Mutating a nanobody against nicotinate-nucleotide adenylyltransferase

A tyrosine on a helix of the target, nicotinate-nucleotide adenylyltransferase from Zooshikellaceae, is where the starting nanobody's CDR loops converge. The site around it spans helices and a strand edge. Nothing here is measured: the structures are computed, and so is every verdict on binding.

Target: MTQDSIGVFGSAFNPPTCGHLDAIKQAAPHFTTILLLPAAAHAFNKQMLDFHSRLALLKCFVKDLPKLSCKIEICGIEQDMLSNHPQKPVYTYDVLKLLSEQYAPSAKVQFILGPDNAKPEIWQKFYKADEIKQQWGTFVVQEQEAVRSTLAREKLQSFYKAEDEKRTHIHQQLSKILTPGVLHYIQQHQLYQA

Starting nanobody: QVQLQESGGGLVQPGGSLRLSCAASGSDLRFYAMGWYRQTPGNQRELVATIFGLDDTKYADSLKGRFTISRENAENTVYLQMNSLKPEDTAIYYCKYKSLILTGGPTDYWGQGTQVTVSS

A model of the two together, with the target as the first chain:
Amino acid sequence: MTQDSIGVFGSAFNPPTCGHLDAIKQAAPHFTTILLLPAAAHAFNKQMLDFHSRLALLKCFVKDLPKLSCKIEICGIEQDMLSNHPQKPVYTYDVLKLLSEQYAPSAKVQFILGPDNAKPEIWQKFYKADEIKQQWGTFVVQEQEAVRSTLAREKLQSFYKAEDEKRTHIHQQLSKILTPGVLHYIQQHQLYQA
Amino acid sequence: QVQLQESGGGLVQPGGSLRLSCAASGSDLRFYAMGWYRQTPGNQRELVATIFGLDDTKYADSLKGRFTISRENAENTVYLQMNSLKPEDTAIYYCKYKSLILTGGPTDYWGQGTQVTVSS
């Protein structure tokens, strides 16, 4: 029987973008399943959209995905780990250990890593970075589209501040950055207005 | 599509012990947490204990030391060992299953509840 292979893709997804879509397309042929892991959110930290809203956006994003060769699942393990131990940071090492040893012991687990996080000076800041590479390995995706959540958030701020004549143009730019369901949900709920 | 079968409730004297069990069945039972909650009349359900993975446990502060949650890996079953039972522990005890996979469908499933009665 073919062994299951699980790619673990952690991100804030704040919001999910066409850049995340590109990364998933690159990774999909290499795994039977990709787990999308939205980052945990402390209740007192307001710099990031709350977990429930980011999850709703990520569900819209998953519905917008094209047909892929692998199964795509959203996994809430980081938020549950934080809820159980609010004083302990959620480290990627601990997430991978829990997934590989307790939740999916028969699967081969690998960490999917963006190119910025793959730079040696950034990667070495991960808790037990060398052990992660040694035990599970990394799958590094390339940035083929310079579409990041920061760009999406900046364009949304411009959209809310713009006069009517400029809003149509900015909306068209947003349509190239965000998938249709994600953009619709953001507009329907007026997210990222501040 | 998760089904929960609870057992082990009943009547016991103060100071006695009971062991509750909850077996989960369904498709693809890999990424989940389980736990126990309890409810008295006129009150909301309150946490008793949860278990993540095989050994990451959390207890209500007032119950720490008297109750132990454990998980039997091969059978998708969790147990609640309740020792030194008091009349205040009288309640309906509900098993809860929580999927960590959030892509679709309900994530939370509840058992039908089992009565625990502690009386002299």

Numbering is sequential along each chain, not by an antibody scheme. Each mutant is compared with the reference, the best design so far.

Mutant 1. L54F changes a CDR2 leucine that rests against target Gln102 and forms a backbone hydrogen bond with it. Computed binding is about the same, and the reference stands. Phe54 bonds through its backbone to target Glu101 instead, while CDR1 loses some contacts, so the ring seems to rearrange the interface for no net benefit.

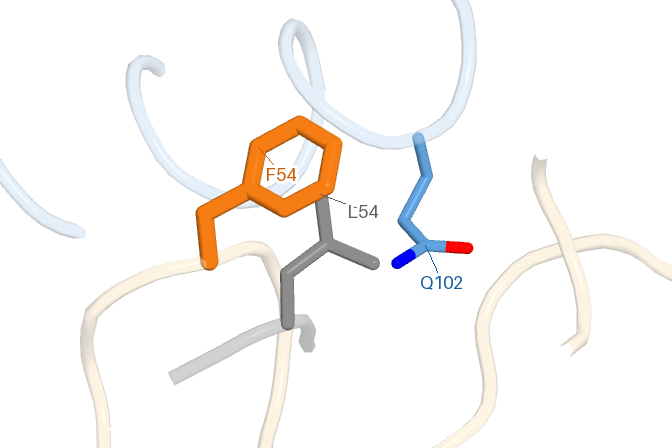
L54F beside target Gln102, with the old side chain gray, the new one orange and target residues blue. These views use one predicted model apiece and draw its polar contacts as dashes; a bond that most other predictions lack is treated as absent in the text.

Mutant 2. D56I replaces a CDR2 aspartate that touches and hydrogen-bonds to target His85. The mutant ties with the reference in silico and is set aside. Ile56 lies against target Leu98, apparently trading a polar contact for a comparable hydrophobic one.

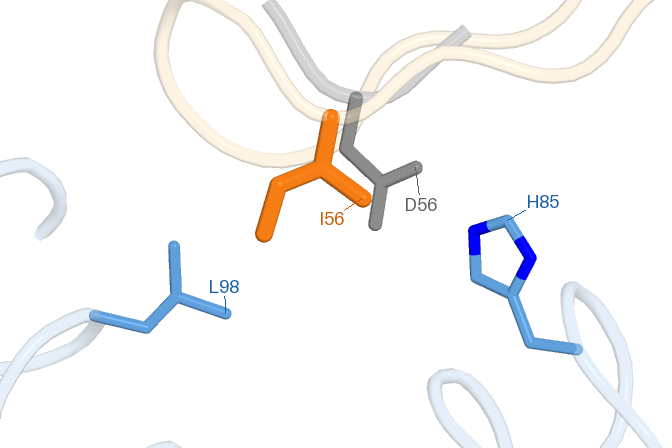
D56I with target His85 and Leu98.

Mutant 3. F52Q removes a CDR2 ring that sits against target Asp80 and Asn84. Predicted binding hardly moves, so Phe52 stays. Gln52 meets target Leu98 and Tyr103, which may compensate for the ring's contacts.

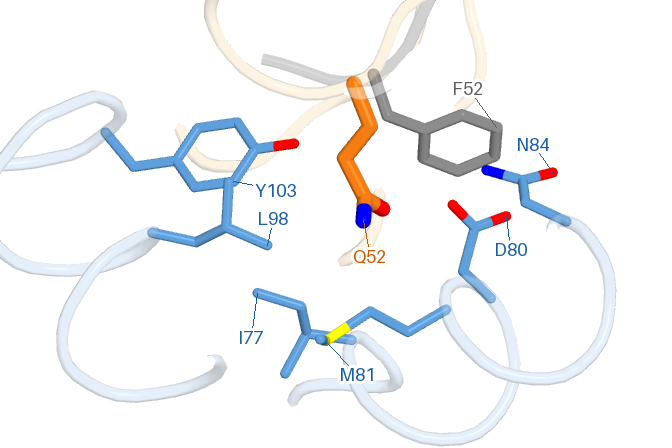
F52Q among target Asp80, Asn84, Leu98 and Tyr103.

Mutant 4. L100E alters a CDR3 leucine that nestles against target Ile77, Asp80 and Tyr103 and pairs its backbone with that of Gly76. Computed binding goes down sharply, and the mutation is dropped. The mutant cannot be placed reliably, so its contacts are unknown. A carboxylate is probably costly beside both a hydrophobic surface and Asp80.

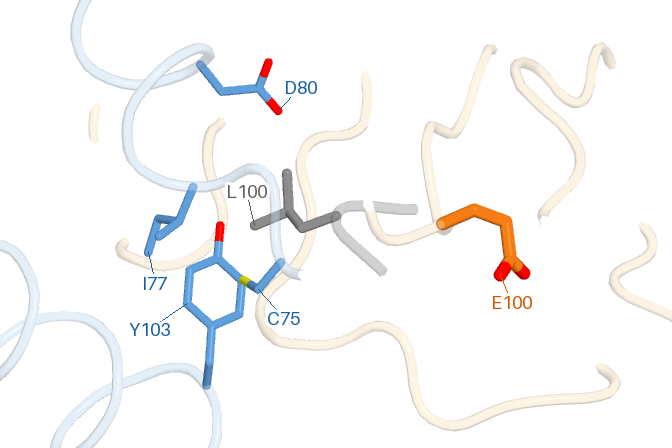
L100E overlaid on the reference pose, with target Ile77, Asp80 and Tyr103.

Mutant 5. L100Q puts a neutral amide in place of that same leucine, beside target Ile77, Asp80 and Tyr103. It underperforms in silico and is discarded. Gln100 keeps the backbone bond to target Gly76 but loses the packing, suggesting that the hydrophobic side chain matters in its own right.

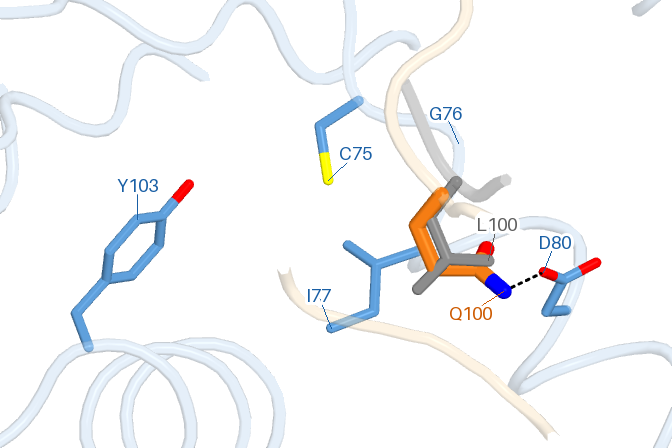
L100Q with target Gly76, Ile77, Asp80 and Tyr103.

Mutant 6. A33R lengthens a CDR1 alanine that has no consistent contact with the target. The mutation is predicted to stabilize the complex, and this mutant becomes the reference. Arg33 lies along target Asp80 and Asn84, and its salt bridge to Asp80 likely drives the gain. Nearby, binder Phe52 leaves Asp80, and binder Arg30 switches its salt bridge from target Asp4 to Glu73.

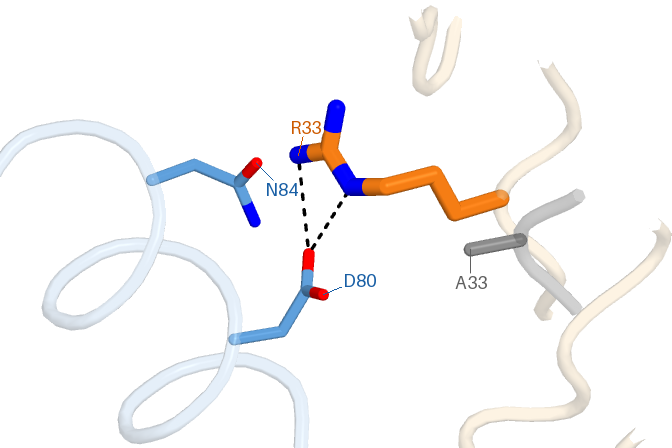
A33R with target Asp80 and Asn84.

Mutant 7. L29I reshapes a CDR1 leucine that only grazes target Tyr103. Computed binding holds level, leaving the reference unchanged. Ile29 finds no lasting partner, although binder Phe31 gains a backbone hydrogen bond to target Gln102. The position looks peripheral.

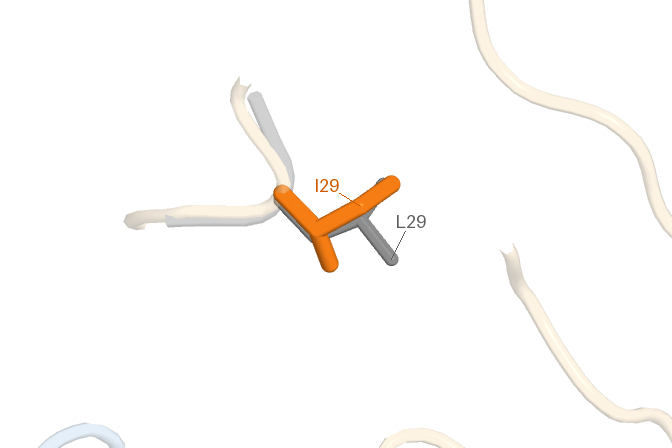
L29I, with no target residue near enough to draw.

Mutant 8. F31Y adds a hydroxyl to the CDR1 ring lodged among target Ile6, Leu35, Leu99 and Tyr103. There is little predicted difference, and Phe31 is retained. Tyr31 keeps much of that packing, exchanges Ile6 for Gln102 and hydrogen-bonds to Tyr103. The new bond may only repay the cost of taking the hydroxyl out of water.

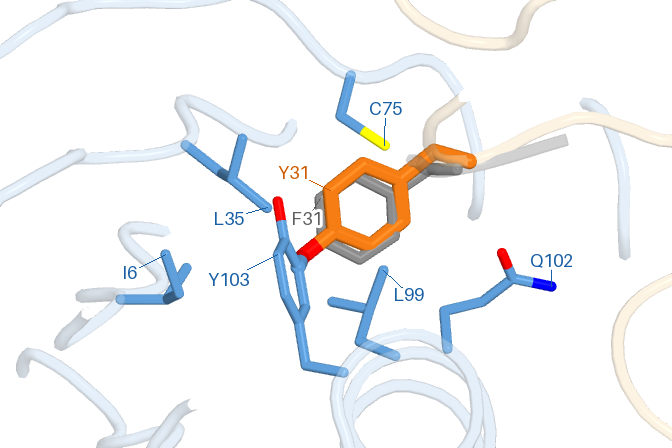
F31Y among target Ile6, Leu35, Leu99, Gln102 and Tyr103.

Mutant 9. F52N replaces the CDR2 ring, which in this reference contacts target Ile77, Leu98 and Gln102. The change is predicted to weaken binding and is not kept. Asn52 merely brushes target Ile77 and Asp80, and the salt bridges from binder Arg30 and Asp55 disappear. Asparagine is probably too short and polar to cover this patch.

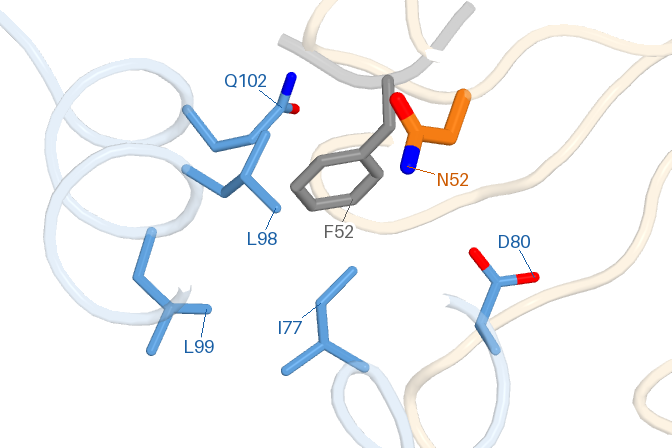
F52N with target Ile77, Asp80, Leu98 and Gln102.

Mutant 10. L100R introduces a positive charge where the CDR3 leucine meets target Ile77 and Asp80. It is predicted to destabilize the complex severely, so Leu100 remains. Arg100 holds the backbone bond to target Gly76, touches Cys75 and hydrogen-bonds to Tyr103, but the nanobody moves and its Phe31 loses target Leu35 and Leu99. Accommodating the long, charged side chain seems to disrupt neighboring packing.

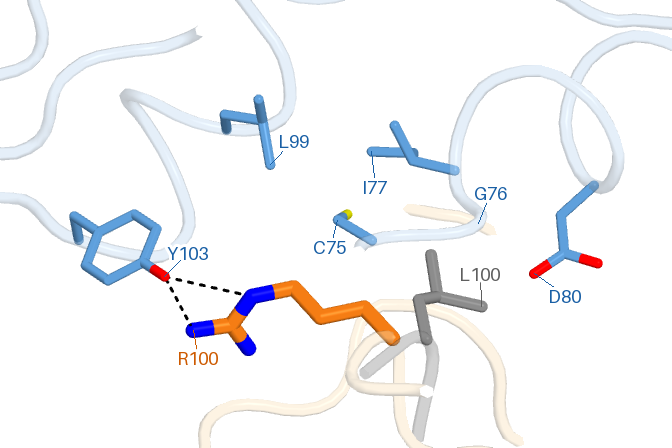
L100R with target Cys75, Gly76, Ile77, Asp80 and Tyr103.

Mutant 11. R30S shortens a CDR1 arginine that forms a salt bridge with target Glu73, leans on Tyr103 and lies near the like-charged Lys71. The result is a draw in silico, and Arg30 stays. Ser30 just skims target Gln102, while binder Thr103 gains a hydrogen bond to Glu73. Losing an attraction and a repulsion together may roughly balance out.

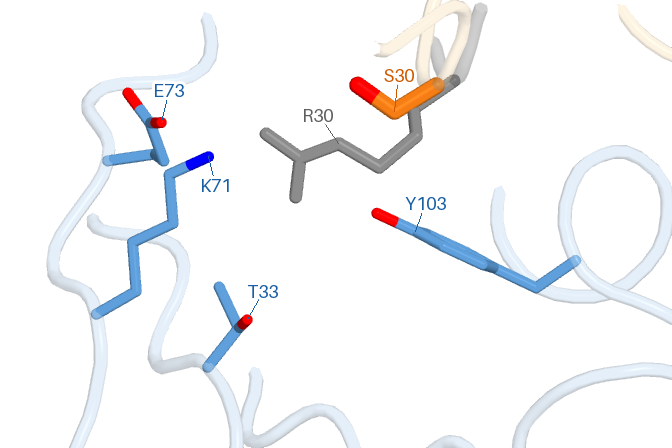
R30S with target Lys71, Glu73 and Tyr103.

Mutant 12. F52L substitutes an aliphatic side chain for the CDR2 ring on target Ile77, Leu98 and Gln102. Computed binding goes up, and F52L joins A33R in the reference. Leu52 holds Ile77 and Leu98, and binder Phe31 now reaches both, giving up target Leu35. The smaller hydrophobe plausibly leaves room for CDR1 to share the patch.

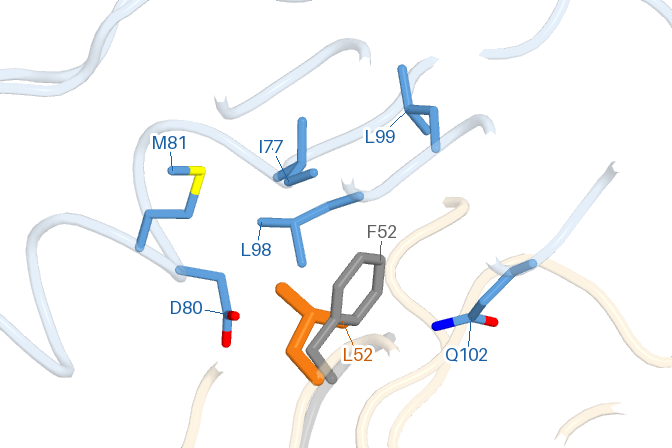
F52L with target Ile77, Leu98 and Gln102.

Mutant 13. L102V trims a CDR3 leucine that touches target Leu55, Ile74 and Gly76 and pairs backbones with Ile74. Predicted binding is essentially unchanged, as is the reference. Val102 preserves the pairing and the Leu55 and Ile74 contacts, though binder Thr103 loses its hydrogen bonds. Leucine's full bulk appears unnecessary here.

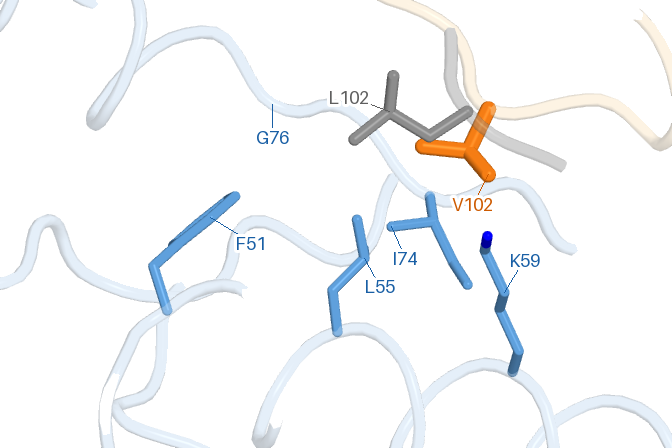
L102V with target Leu55, Ile74 and Gly76.

Mutant 14. L52H places an imidazole where the CDR2 leucine covers target Ile77 and Leu98. This mutant underperforms in silico, and Leu52 is kept. His52 touches the same residues, so those contacts alone do not explain the decline. A polar ring may simply suit them less well.

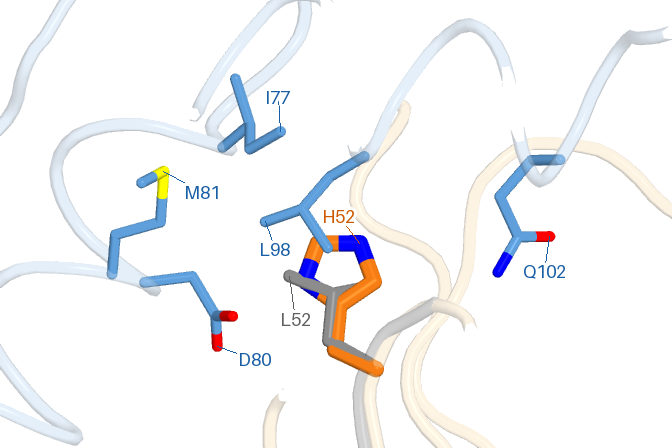
L52H with target Ile77 and Leu98.

Mutant 15. L102E puts an acid in place of the CDR3 leucine lying against target Leu55, Ile74 and Gly76. The mutation is predicted to strengthen binding and is carried forward. Glu102 maintains the backbone pairing and the packing with Leu55 and Ile74, and adds a salt bridge to target Lys59. That bridge likely outweighs the contacts binder Thr103 loses with target Glu73.

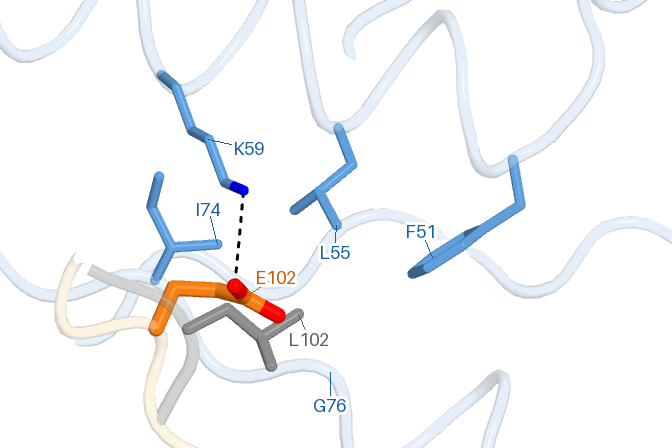
L102E with target Leu55, Lys59 and Ile74.

Mutant 16. I101T swaps a CDR3 isoleucine, seated on target Glu73 and Cys75, for a smaller, polar residue. Computed binding goes down steeply, and Ile101 stays. Thr101 retains only Cys75, while binder Arg30 and Phe31 lose their packing on the same strand. Isoleucine may hold a hydrophobic cluster together there, although the contact changes look modest for so large a drop.

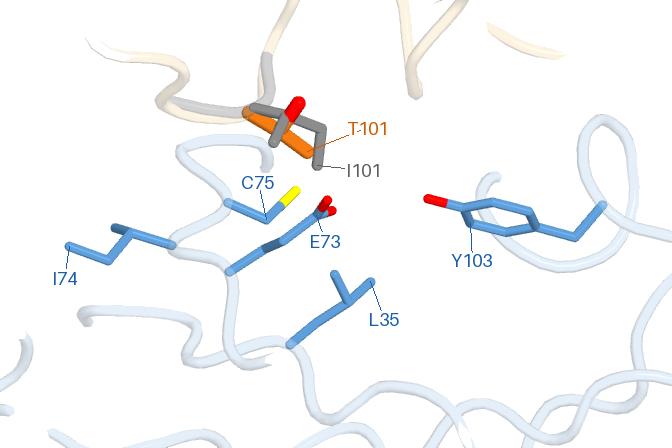
I101T with target Glu73, Ile74 and Cys75.

The best design is A33R+F52L+L102E, which far outperforms the starting nanobody in silico and has a confidently predicted interface.

Final nanobody: QVQLQESGGGLVQPGGSLRLSCAASGSDLRFYRMGWYRQTPGNQRELVATILGLDDTKYADSLKGRFTISRENAENTVYLQMNSLKPEDTAIYYCKYKSLIETGGPTDYWGQGTQVTVSS

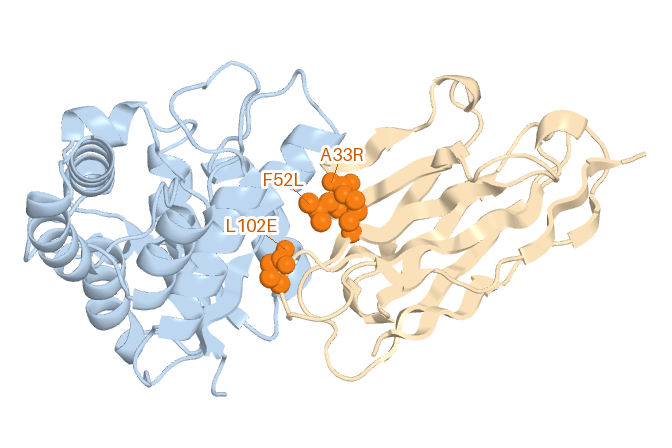
The whole final complex, with the target pale blue, the nanobody pale orange and the A33R+F52L+L102E side chains as orange spheres.

For this target, the predictions favor a hydrophobic center bordered by matching charges. CDR3 pairs its backbone with target Ile74 and Gly76, and needs aliphatic side chains at binder positions 100 and 101 to cover target Ile77 and Cys75. An aromatic ring at binder position 31 and leucine at 52 fill the patch around target Ile77, Leu98 and Tyr103. Around that center, the favored pairings are binder Arg33 and Lys98 with target Asp80, and binder Glu102 with target Lys59.

Binder positions 29, 30, 54 and 56 tolerate the substitutions tried. The predictions argue against polar or charged residues at binder position 100, threonine at 101, and asparagine or histidine at 52, although glutamine there makes little difference in the starting design. Added charge is expected to help where it reaches an opposite charge and leaves the central packing in place.